A tryptophan on a loop, surrounded by aspartates and glutamates, was the most distinctive residue of this site on iron-regulated protein A (IrpA) from Synechococcus elongatus. The binder was a 124-residue nanobody, and each candidate was made from the baseline, the best design up to that point, and compared with it. All structures and outcomes were computed, and none was checked by experiment.

Target sequence: LITNQTIQGFVDQVVVPSYVSVAAGATQLEQALQTYQQAPTAANLEAARQAWRVARDRWEQTECFAFGPADSEGFDGAMDTWPIDRQGLKTAAAQPVEQREDSRKGFHAIEELLFAATEPTLSDRQHLVILATDLTKQAQGLVTRWQQASDQPAYRSVLLSAGSTDSAYPTLNAAGTEIVQGLVDSLSEVASEKIGGPLETQEPDRFESFVSRNTLSDLRNNWTGAWNVYRGQRSDGVAAGSLQQRLQQQHPVIAQQLDQQFATARQALWAIPEPIETNLASPRGKVAVLTAQTAIAAVSDTLERQVLPLVQ

Starting nanobody: EVQLVESGGGLVQPGGSLRLSCAASGFTFSSYAMGWFRQAPGQEREFVALISRSGGSTDYSDSAKGRFTISRDNAKNTVYLQMNSLKPEDTGVYFCAARRGYSYYPTSASYDYWGQGTQVTVSS

A model of the two together, with the target as the first chain:
């Protein structure tokens, strides 16, 4: 099922461009926050909030391939730890950011200072720039770890050498298992934790991006990231050698089922009224959220039960 | 009730030009990134061009770069596609699409609303 072309497309058409896009978004957020600090107008605040949402959108498309350096070298923790330590964040402005616990930096720390009040204070604006500079550094570091060798090989090279005795992936199927497992884990987490937690407790503040009301965008971007991995590219169409194409060729019944399940999940997610945080309480909102939860779980279940065995 | 209504399609000779328009209603237009997609007979819908909410950022497919220009007028709730140097392979149904949010993507799956399409035919 998995070929060298499959792995190369995954890395070069999806993973690396996605992390480059995150780094660009983080840089734009940093610049917007610098501008807001220097000229704290309503327009500059809105521009900074929009820049956060752009960077967040791009980051959320990377969740299903957070294995490797993002996880093991702490980039995901530094960028995306939630919940944050709200009390500690308020007193942390004097701490060097590189010495802080992950709960006092990253996307959700920036979210708190940028969105929780009608407008940030002078101290908040100074703190926001510090946090955004660190976010940019982490995002750029992640790109570097995938593209450039240092005391460790570039992670691109680790995946592209799958099947050699020198790779962490001793077979093509080992790399394929990691790719498919990433899809399963991301979509399962969306269904069971990101949607399931708030739905079960009926507590809207259990949605990850409650403070900014960005959770539905996060979930839609999680779907989009998984869709891009499945298709082997970030644009429309099906990449040659992609998981989707290989399944269409070798297991067309499974591929047809997955294609339909992805489409059904997409339709269900996009039918949820915004913001998910306030619409959860309504009967129509609950039905829409439950429908999306079920549809996303179906994609993850098919990947786990029918596709994973094909690469193990 | 969201509506996206495309117009400006038609029959044109190779090398000619067309300007497509998409009139939007039923949502706050300035909160949406906009895209143009096309579909040739027997083929999947493909990305052509996209434009950010404010119009400050655009992107194009490889086949559209240098020949097509996307623009928007938020006061008129309208997005445009200026198509120059048209080729027979540009023939298809052109769809306007809208995505709420701050990012824009060259994939049809990321878009919330779609128009019914307008036919563009390039032939001698």
């Amino acid at each position: 099922l998995i070929t060298n072309q499959t792995i190369q497309g995954f890395v070069d058409q999806v993973v690396v461009p996605s992390y480059v896009s995150v780094a660009a978004g983080a840089t734009q957020l940093e610049q917007a926050l610098q501008t807001y600090q220097q000229a704290p107008t309503a327009a500059n605040l809105e521009a900074a909030r929009q820049a956060w949402r752009v960077a967040r959108d791009r980051w959320e498309q990377t969740e299903c391939f957070a294995f490797g350096p993002a996880d093991s070298e702490g980039f995901d923790g530094a960028m995306d730890t939630w919940p944050i330590d709200r009390q500690g964040l308020k007193t942390a402005a004097a701490q060097p950011v590189e010495q802080r616990e992950d709960s006092r930096k990253g996307f959700h720390a920036i979210e708190e200072l940028l969105f929780a009040a009608t407008e940030p204070t002078l101290s908040d604006r100074q703190h926001l720039v510090i946090l955004a500079t660190d976010l940019t550094k982490q995002a750029q570091g992640l790109v570097t770890r995938w593209q450039q060798a240092s005391d460790q090989p570039a992670y691109r090279s680790v995946l592209l050498s799958a099947g050699s005795t020198d790779s962490a992936y001793p077979t093509l199927n080992a790399a394929g298992t990691e790719i498919v497992q990433g899809l399963v884990d991301s979509l399962s987490e969306v269904a069971s934790e990101k949607i399931g937690g708030p739905l079960e407790t009926q507590e809207p503040d259990r949605f990850e991006s409650f403070v900014s009301r960005n959770t539905l965008s996060d979930l839609r971007n999680n779907w989009t990231g998984a869709w891009n991995v499945y298709r082997g590219q970030r644009s429309d169409g099906v990449a040659a050698g992609s998981l989707q194409q290989r399944l269409q060729q070798q297991h067309p019944v499974i591929a047809q089922q997955l294609d339909q399940q992805f489409a059904t999940a997409r339709q269900a997610l996009w039918a949820i009224p915004e913001p998910i945080e306030t619409n959860l309480a309504s009967p129509r909102g609950k039905v829409a959220v439950l429908t999306a939860q079920t549809a996303i779980a179906a994609v993850s279940d098919t990947l786990e039960r029918q596709v994973l065995p094909l690469v193990q | 009730e969201v509506q996206l209504v495309e117009s400006g399609g038609g029959l044109v000779q190779p090398g000619g030009s067309l300007r497509l328009s998409c009139a939007a209603s039923g949502f706050t237009f300035s909160s949406y990134a906009m895209g143009w997609f096309r579909q040739a007979p027997g083929q999947e819908r493909e990305f052509v061009a996209l434009i950010s909410r404010s119009g400050g950022s655009t992107d194009y497919s490889d086949s559209a770069k240098g020949r097509f220009t996307i623009s928007r007028d938020n006061a008129k709730n309208t997005v445009y596609l200026q198509m120059n140097s048209l080729k027979p392979e540009d023939t298809g149904v052109y769809f306007c699409a809208a995505r709420r949010g701050y990012s824009y993507y060259p994939t049809s799956a990321s878009y919330d609303y779609w128009g019914q399409g307008t036919q563009v035919t390039v032939s001698s």

Residues were numbered sequentially along each chain, with no antibody scheme, and those not marked as the target's belong to the nanobody.

The first candidate, Y102N/S103N, put two small amides into CDR3. The old residues had no assignable contacts, because the starting nanobody could not be placed reliably on the target. The prediction stayed just as poor, and the mutations were dropped.

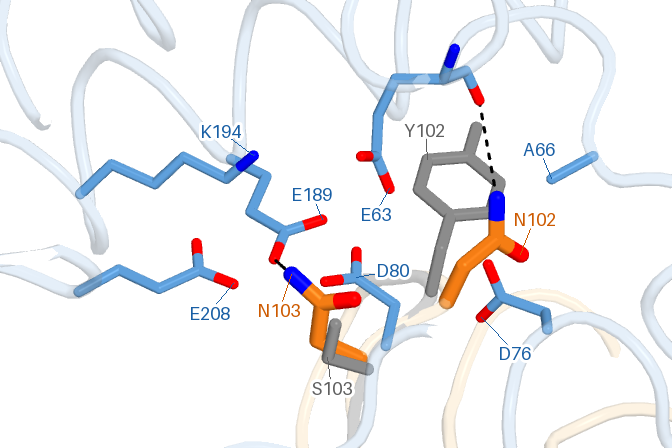
Y102N/S103N near target D76, D80 and E189, with the old binder laid onto the new pose, old side chains in gray, new ones in orange and target residues in blue. Each close-up shows one of several predicted models, with close polar atoms joined by dashes; some don't hold up in repeat predictions, and the text doesn't count them.

R99K/Y104W exchanged one positive side chain for another and enlarged an aromatic ring, again at CDR3 positions without known partners. The modelled interaction was no stronger. No dependable binding mode emerged, so the starting design remained the baseline.

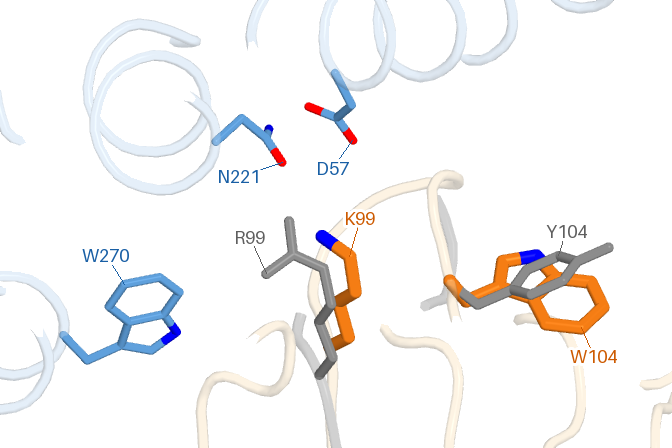
R99K/Y104W, drawn with target D57, N221 and W270.

R99K/S108P combined the same lysine with a CDR3 proline, which restricts backbone motion; neither old residue had a defined contact. This candidate came out level in the prediction and still had no reliable placement. It nevertheless became the baseline, carrying both mutations forward without evidence of a benefit.

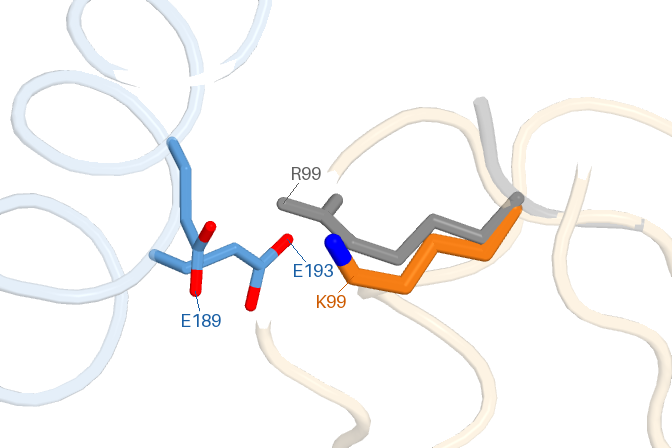
R99K beside target E189 and E193, with the old binder laid onto the new pose.

S31Y/S103K/Y105W added a ring to CDR1, and a positive charge and a larger ring to CDR3, where partners were still undefined. The modelled interface improved, and this became the baseline. The nanobody now had a credible pose, with K103 forming salt bridges to target D80 and E208 despite lying near the target's positive R56. W105 rested against target W82 and E193, while Y31 grazed target T177, E178 and Q181. A lysine among carboxylates and added aromatic surface plausibly suited the site, but their contributions could not be separated.

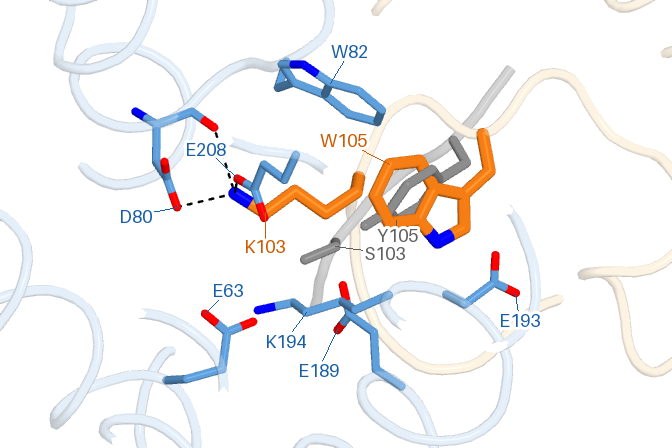
S103K/Y105W among target D80, W82, E193 and E208.

Y102W/W105Y moved the tryptophan within CDR3. Y102 had no persistent contact, whereas W105 lay against target W82 and E193. The pair was predicted to be probably harmful and was not kept. The pose became uncertain again, leaving no contacts to explain the result.

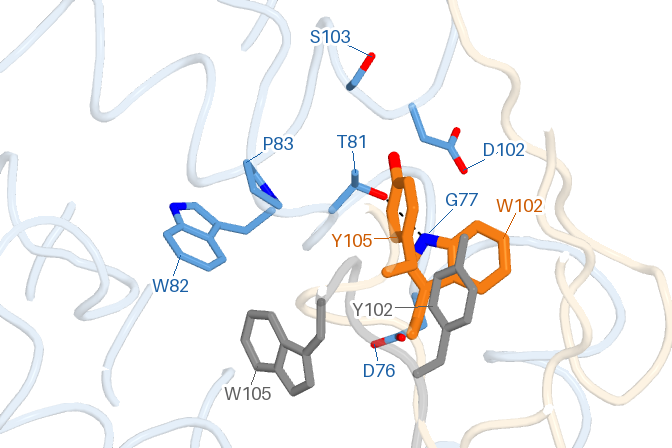
Y102W/W105Y, drawn with target D76, T81, W82 and P83.

S54Y/W105Y took the same tryptophan away from target W82 and E193 and replaced a CDR2 serine that hydrogen-bonded to target D71 and the backbone of target S72. It came out ahead in the prediction and was adopted. Y54 lay against target F67, D71 and S72 and kept its backbone hydrogen bond to D71, which the backbones of nanobody R53 and G56 now also engaged. Y105 settled on target E189 and E193, while T107 lost a hydrogen bond to target R206. Firmer seating of CDR2 around the aspartate was a likely reason, though neither mutation was tested alone.

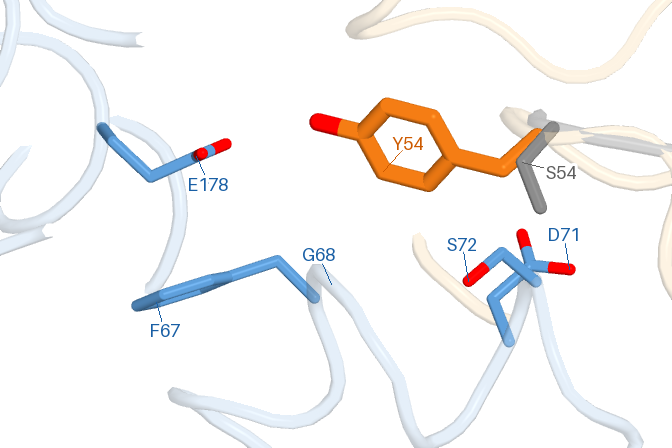
S54Y beside target F67, D71 and S72.

Y31W/T107W introduced tryptophans into CDR1 and CDR3. Y31 had been lying on target T177, E178 and Q181, and T107 had no lasting partner. The modelled interaction got much stronger, making this the baseline. W107 packed against target W82, P83 and R206, while W31 touched only target Q181. Elsewhere, S57 gained a hydrogen bond to the backbone of target G77, Y54 left target F67, and K103 lost its bridge to target E208. A broad indole suits tryptophan, proline and the flat face of arginine, so position 107 seemed the likelier source of the gain.

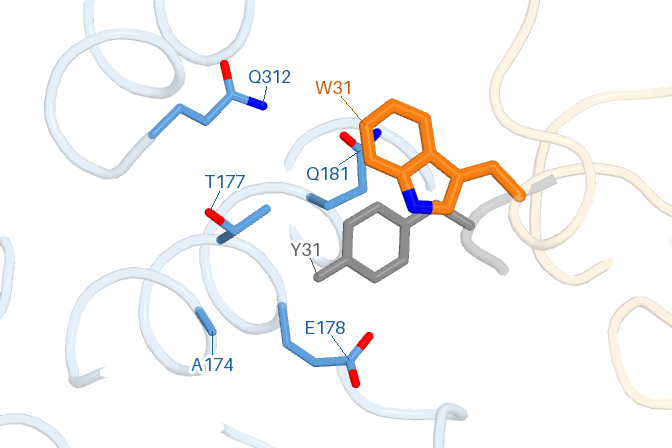
Y31W near target T177, E178 and Q181.

In S30D/W31Y/Y54R, the outgoing residues were a CDR1 serine with no regular contact, the tryptophan on target Q181 and the tyrosine on target D71 and S72. The candidate fell slightly behind in the prediction and was set aside. D30 found no partner, Y31 stayed on target Q181, and R54 kept the tyrosine's contacts while adding a salt bridge to target E178. G56 and Y102 gained hydrogen bonds, but Y105 lost both its hydrogen bond and its packing with target E189, which may have offset those additions.

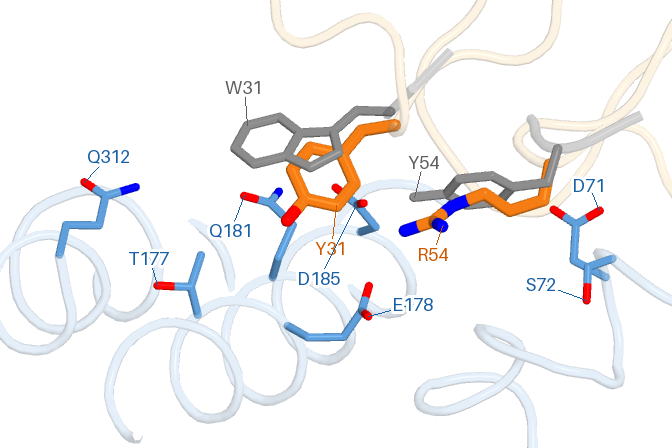
W31Y/Y54R with target D71, S72, E178 and Q181.

W31Y/L50R/W107T replaced the tryptophan on target Q181, a CDR2 leucine with no stable target contact, and the tryptophan on target W82, P83 and R206. The modelled interface deteriorated sharply, and the baseline stood. Y31 still reached target Q181, but neither R50 nor T107 engaged the target. The salt bridge from K99 to target E189 and the S57 hydrogen bond also disappeared. Losing the indole at 107 was the likeliest cause, although R50 could have contributed.

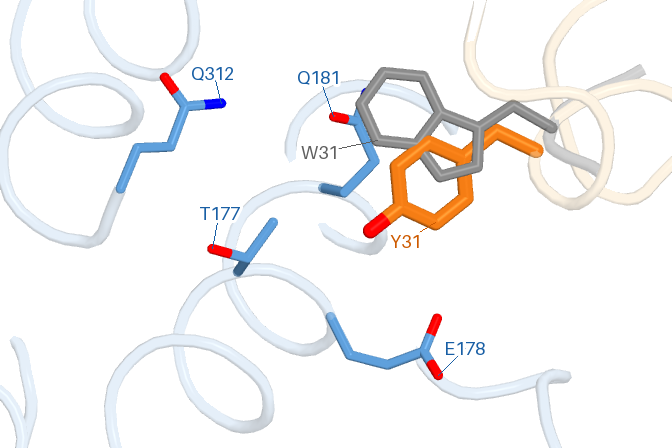
W31Y beside target T177, E178 and Q181.

T28I/W31Y/W107T removed the same two tryptophans from those partners, this time alongside a CDR1 threonine that made no consistent contact. It was predicted to destabilize the complex greatly and was discarded. I28 and T107 had no partners, and Y31 lay on target T177 and Q181. K99 again lost target E189, and new contacts from R100 and K103 did not compensate. A large loss without L50R pointed toward the shared mutations.

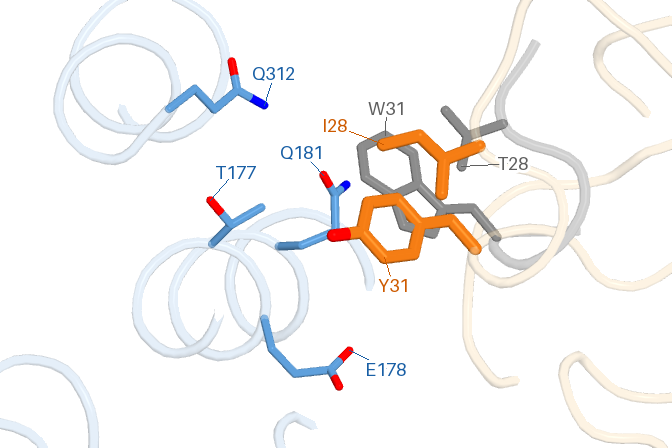
T28I/W31Y, drawn with target T177, E178 and Q181.

W31Y/Y32H/T58K changed the ring on target Q181 and two residues with no sustained target contact, Y32 in CDR1 and T58 in CDR2. The combination was predicted to be slightly helpful and became the baseline. Y31 kept the contact with target Q181, H32 and K58 made none, and S57 lost its hydrogen bond, so the contacts did not explain the gain. Tyrosine was evidently acceptable at 31, which further implicated W107T in the two large losses.

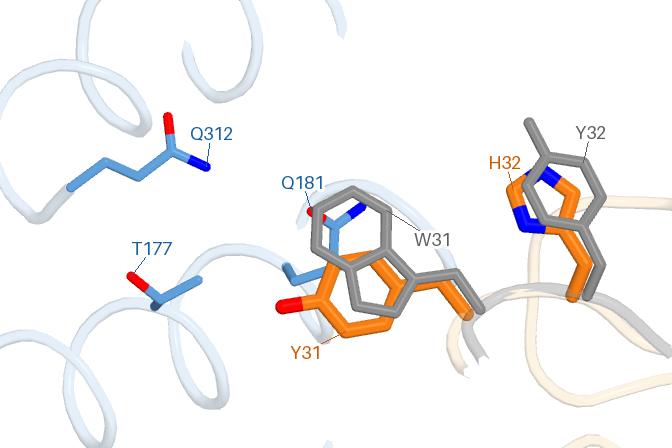
W31Y/Y32H near target T177, Q181 and Q312.

Y54K stood alone, replacing the CDR2 ring that rested on target D71 and S72. It was predicted to be harmless but offered no advantage, so Y54 stayed. The lysine preserved that packing and the backbone hydrogen bond to target D71, while R53 gained a salt bridge to target D185 and S57 regained its bond to target G77. Position 54 apparently needed no ring, perhaps because its hydrogen bond came from the main chain.

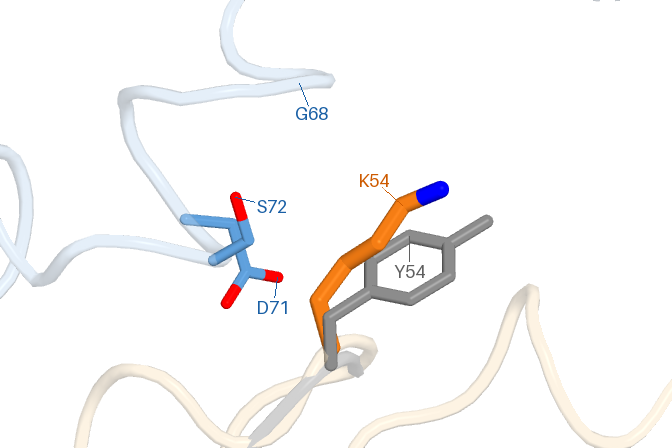
Y54K beside target G68, D71 and S72.

D59T/K99Y/S110K altered charges in two loops. In CDR2, D59 only brushed target S103. In CDR3, K99 formed a salt bridge with target E189 and leaned on target E193, to which S110 hydrogen-bonded. The modelled interaction became far weaker, and the candidate was rejected. T59 made no contact, Y99 kept only the packing, and K110 packed and paired with target E193. Farther away, K65 lost its bridge to target D85 and Y102 left target F67, though R53 and Y54 gained contacts. Removing the positive charge beside target E189 was a plausible cause, but it was not isolated.

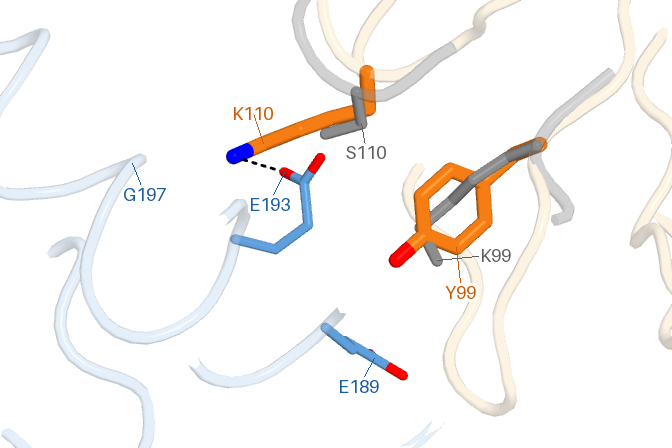
K99Y/S110K with target E189, E193 and G197.

S30D/W107Y/A109S put a smaller ring at the position covering target W82, P83 and R206, and changed two residues without steady partners. The modelled interface deteriorated slightly, so the baseline was retained. Y107 reached only target R206, and D30 and S109 remained unengaged. Tyrosine seemed too small to span the whole patch.

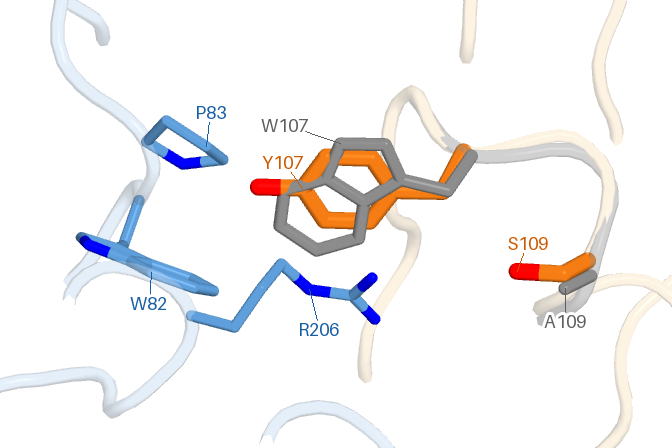
W107Y/A109S near target W82, P83 and R206.

S30D/A109S changed only those two unengaged residues, in CDR1 and CDR3. The prediction was essentially unchanged, and the pair was not adopted. Neither new side chain found a partner, which suggested that the preceding small loss came from W107Y.

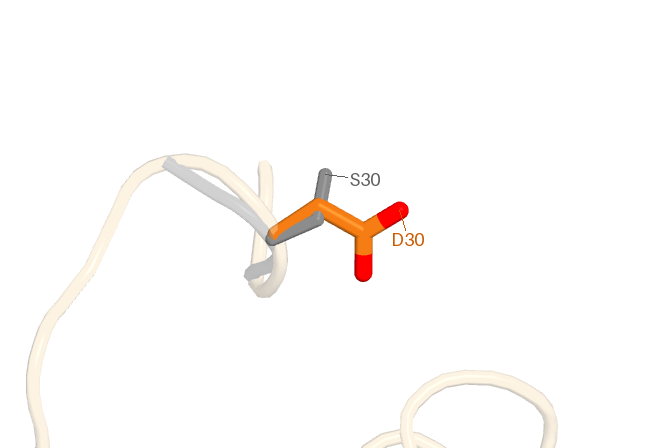
S30D, with no target residue close enough to be drawn.

The best design overall was the baseline established by W31Y/Y32H/T58K. It differed from the start by S31Y/Y32H/S54Y/T58K/R99K/S103K/T107W/S108P and came out far ahead of it in the prediction, with a confidently modelled interface.

Final nanobody: EVQLVESGGGLVQPGGSLRLSCAASGFTFSYHAMGWFRQAPGQEREFVALISRYGGSKDYSDSAKGRFTISRDNAKNTVYLQMNSLKPEDTGVYFCAAKRGYKYYPWPASYDYWGQGTQVTVSS

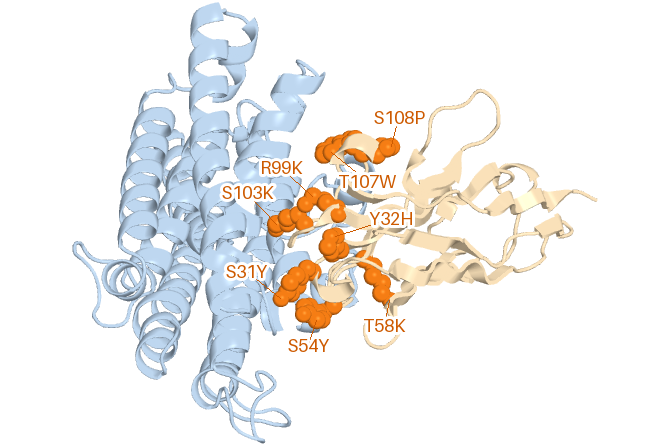
The whole final complex, with the target in pale blue, the nanobody in pale orange and side chains that differ from the start as orange spheres.

For this target, the predictions favored a CDR3 that combined aromatic packing with positive charge. The clearest preference was for tryptophan at 107, spanning target W82, P83 and R206, with P106 also on target P83. Tyrosines filled neighboring surfaces: Y105 lay on target W82, E189 and E193, and Y102 on target C64, A66, F67 and G182. Basic side chains met the surrounding acids, with K99 pairing with target E189, R100 with target D185 and E304, and K103 with target D76 and D80. Beyond CDR3, R53 paired with target E178, and framework K65 with target D85 and E101.

CDR2 held target D71 through S52 and the backbones of residues 53, 54 and 56. Tyrosine or lysine served at 54, and tyrosine or tryptophan at 31 against target Q181. The predictions argued against shrinking residue 107, especially to threonine, and less certainly against removing the charge at 99 or placing tryptophan at 102. An extra salt bridge at 54 or 110 was not enough in candidates that gave up existing contacts with target E189.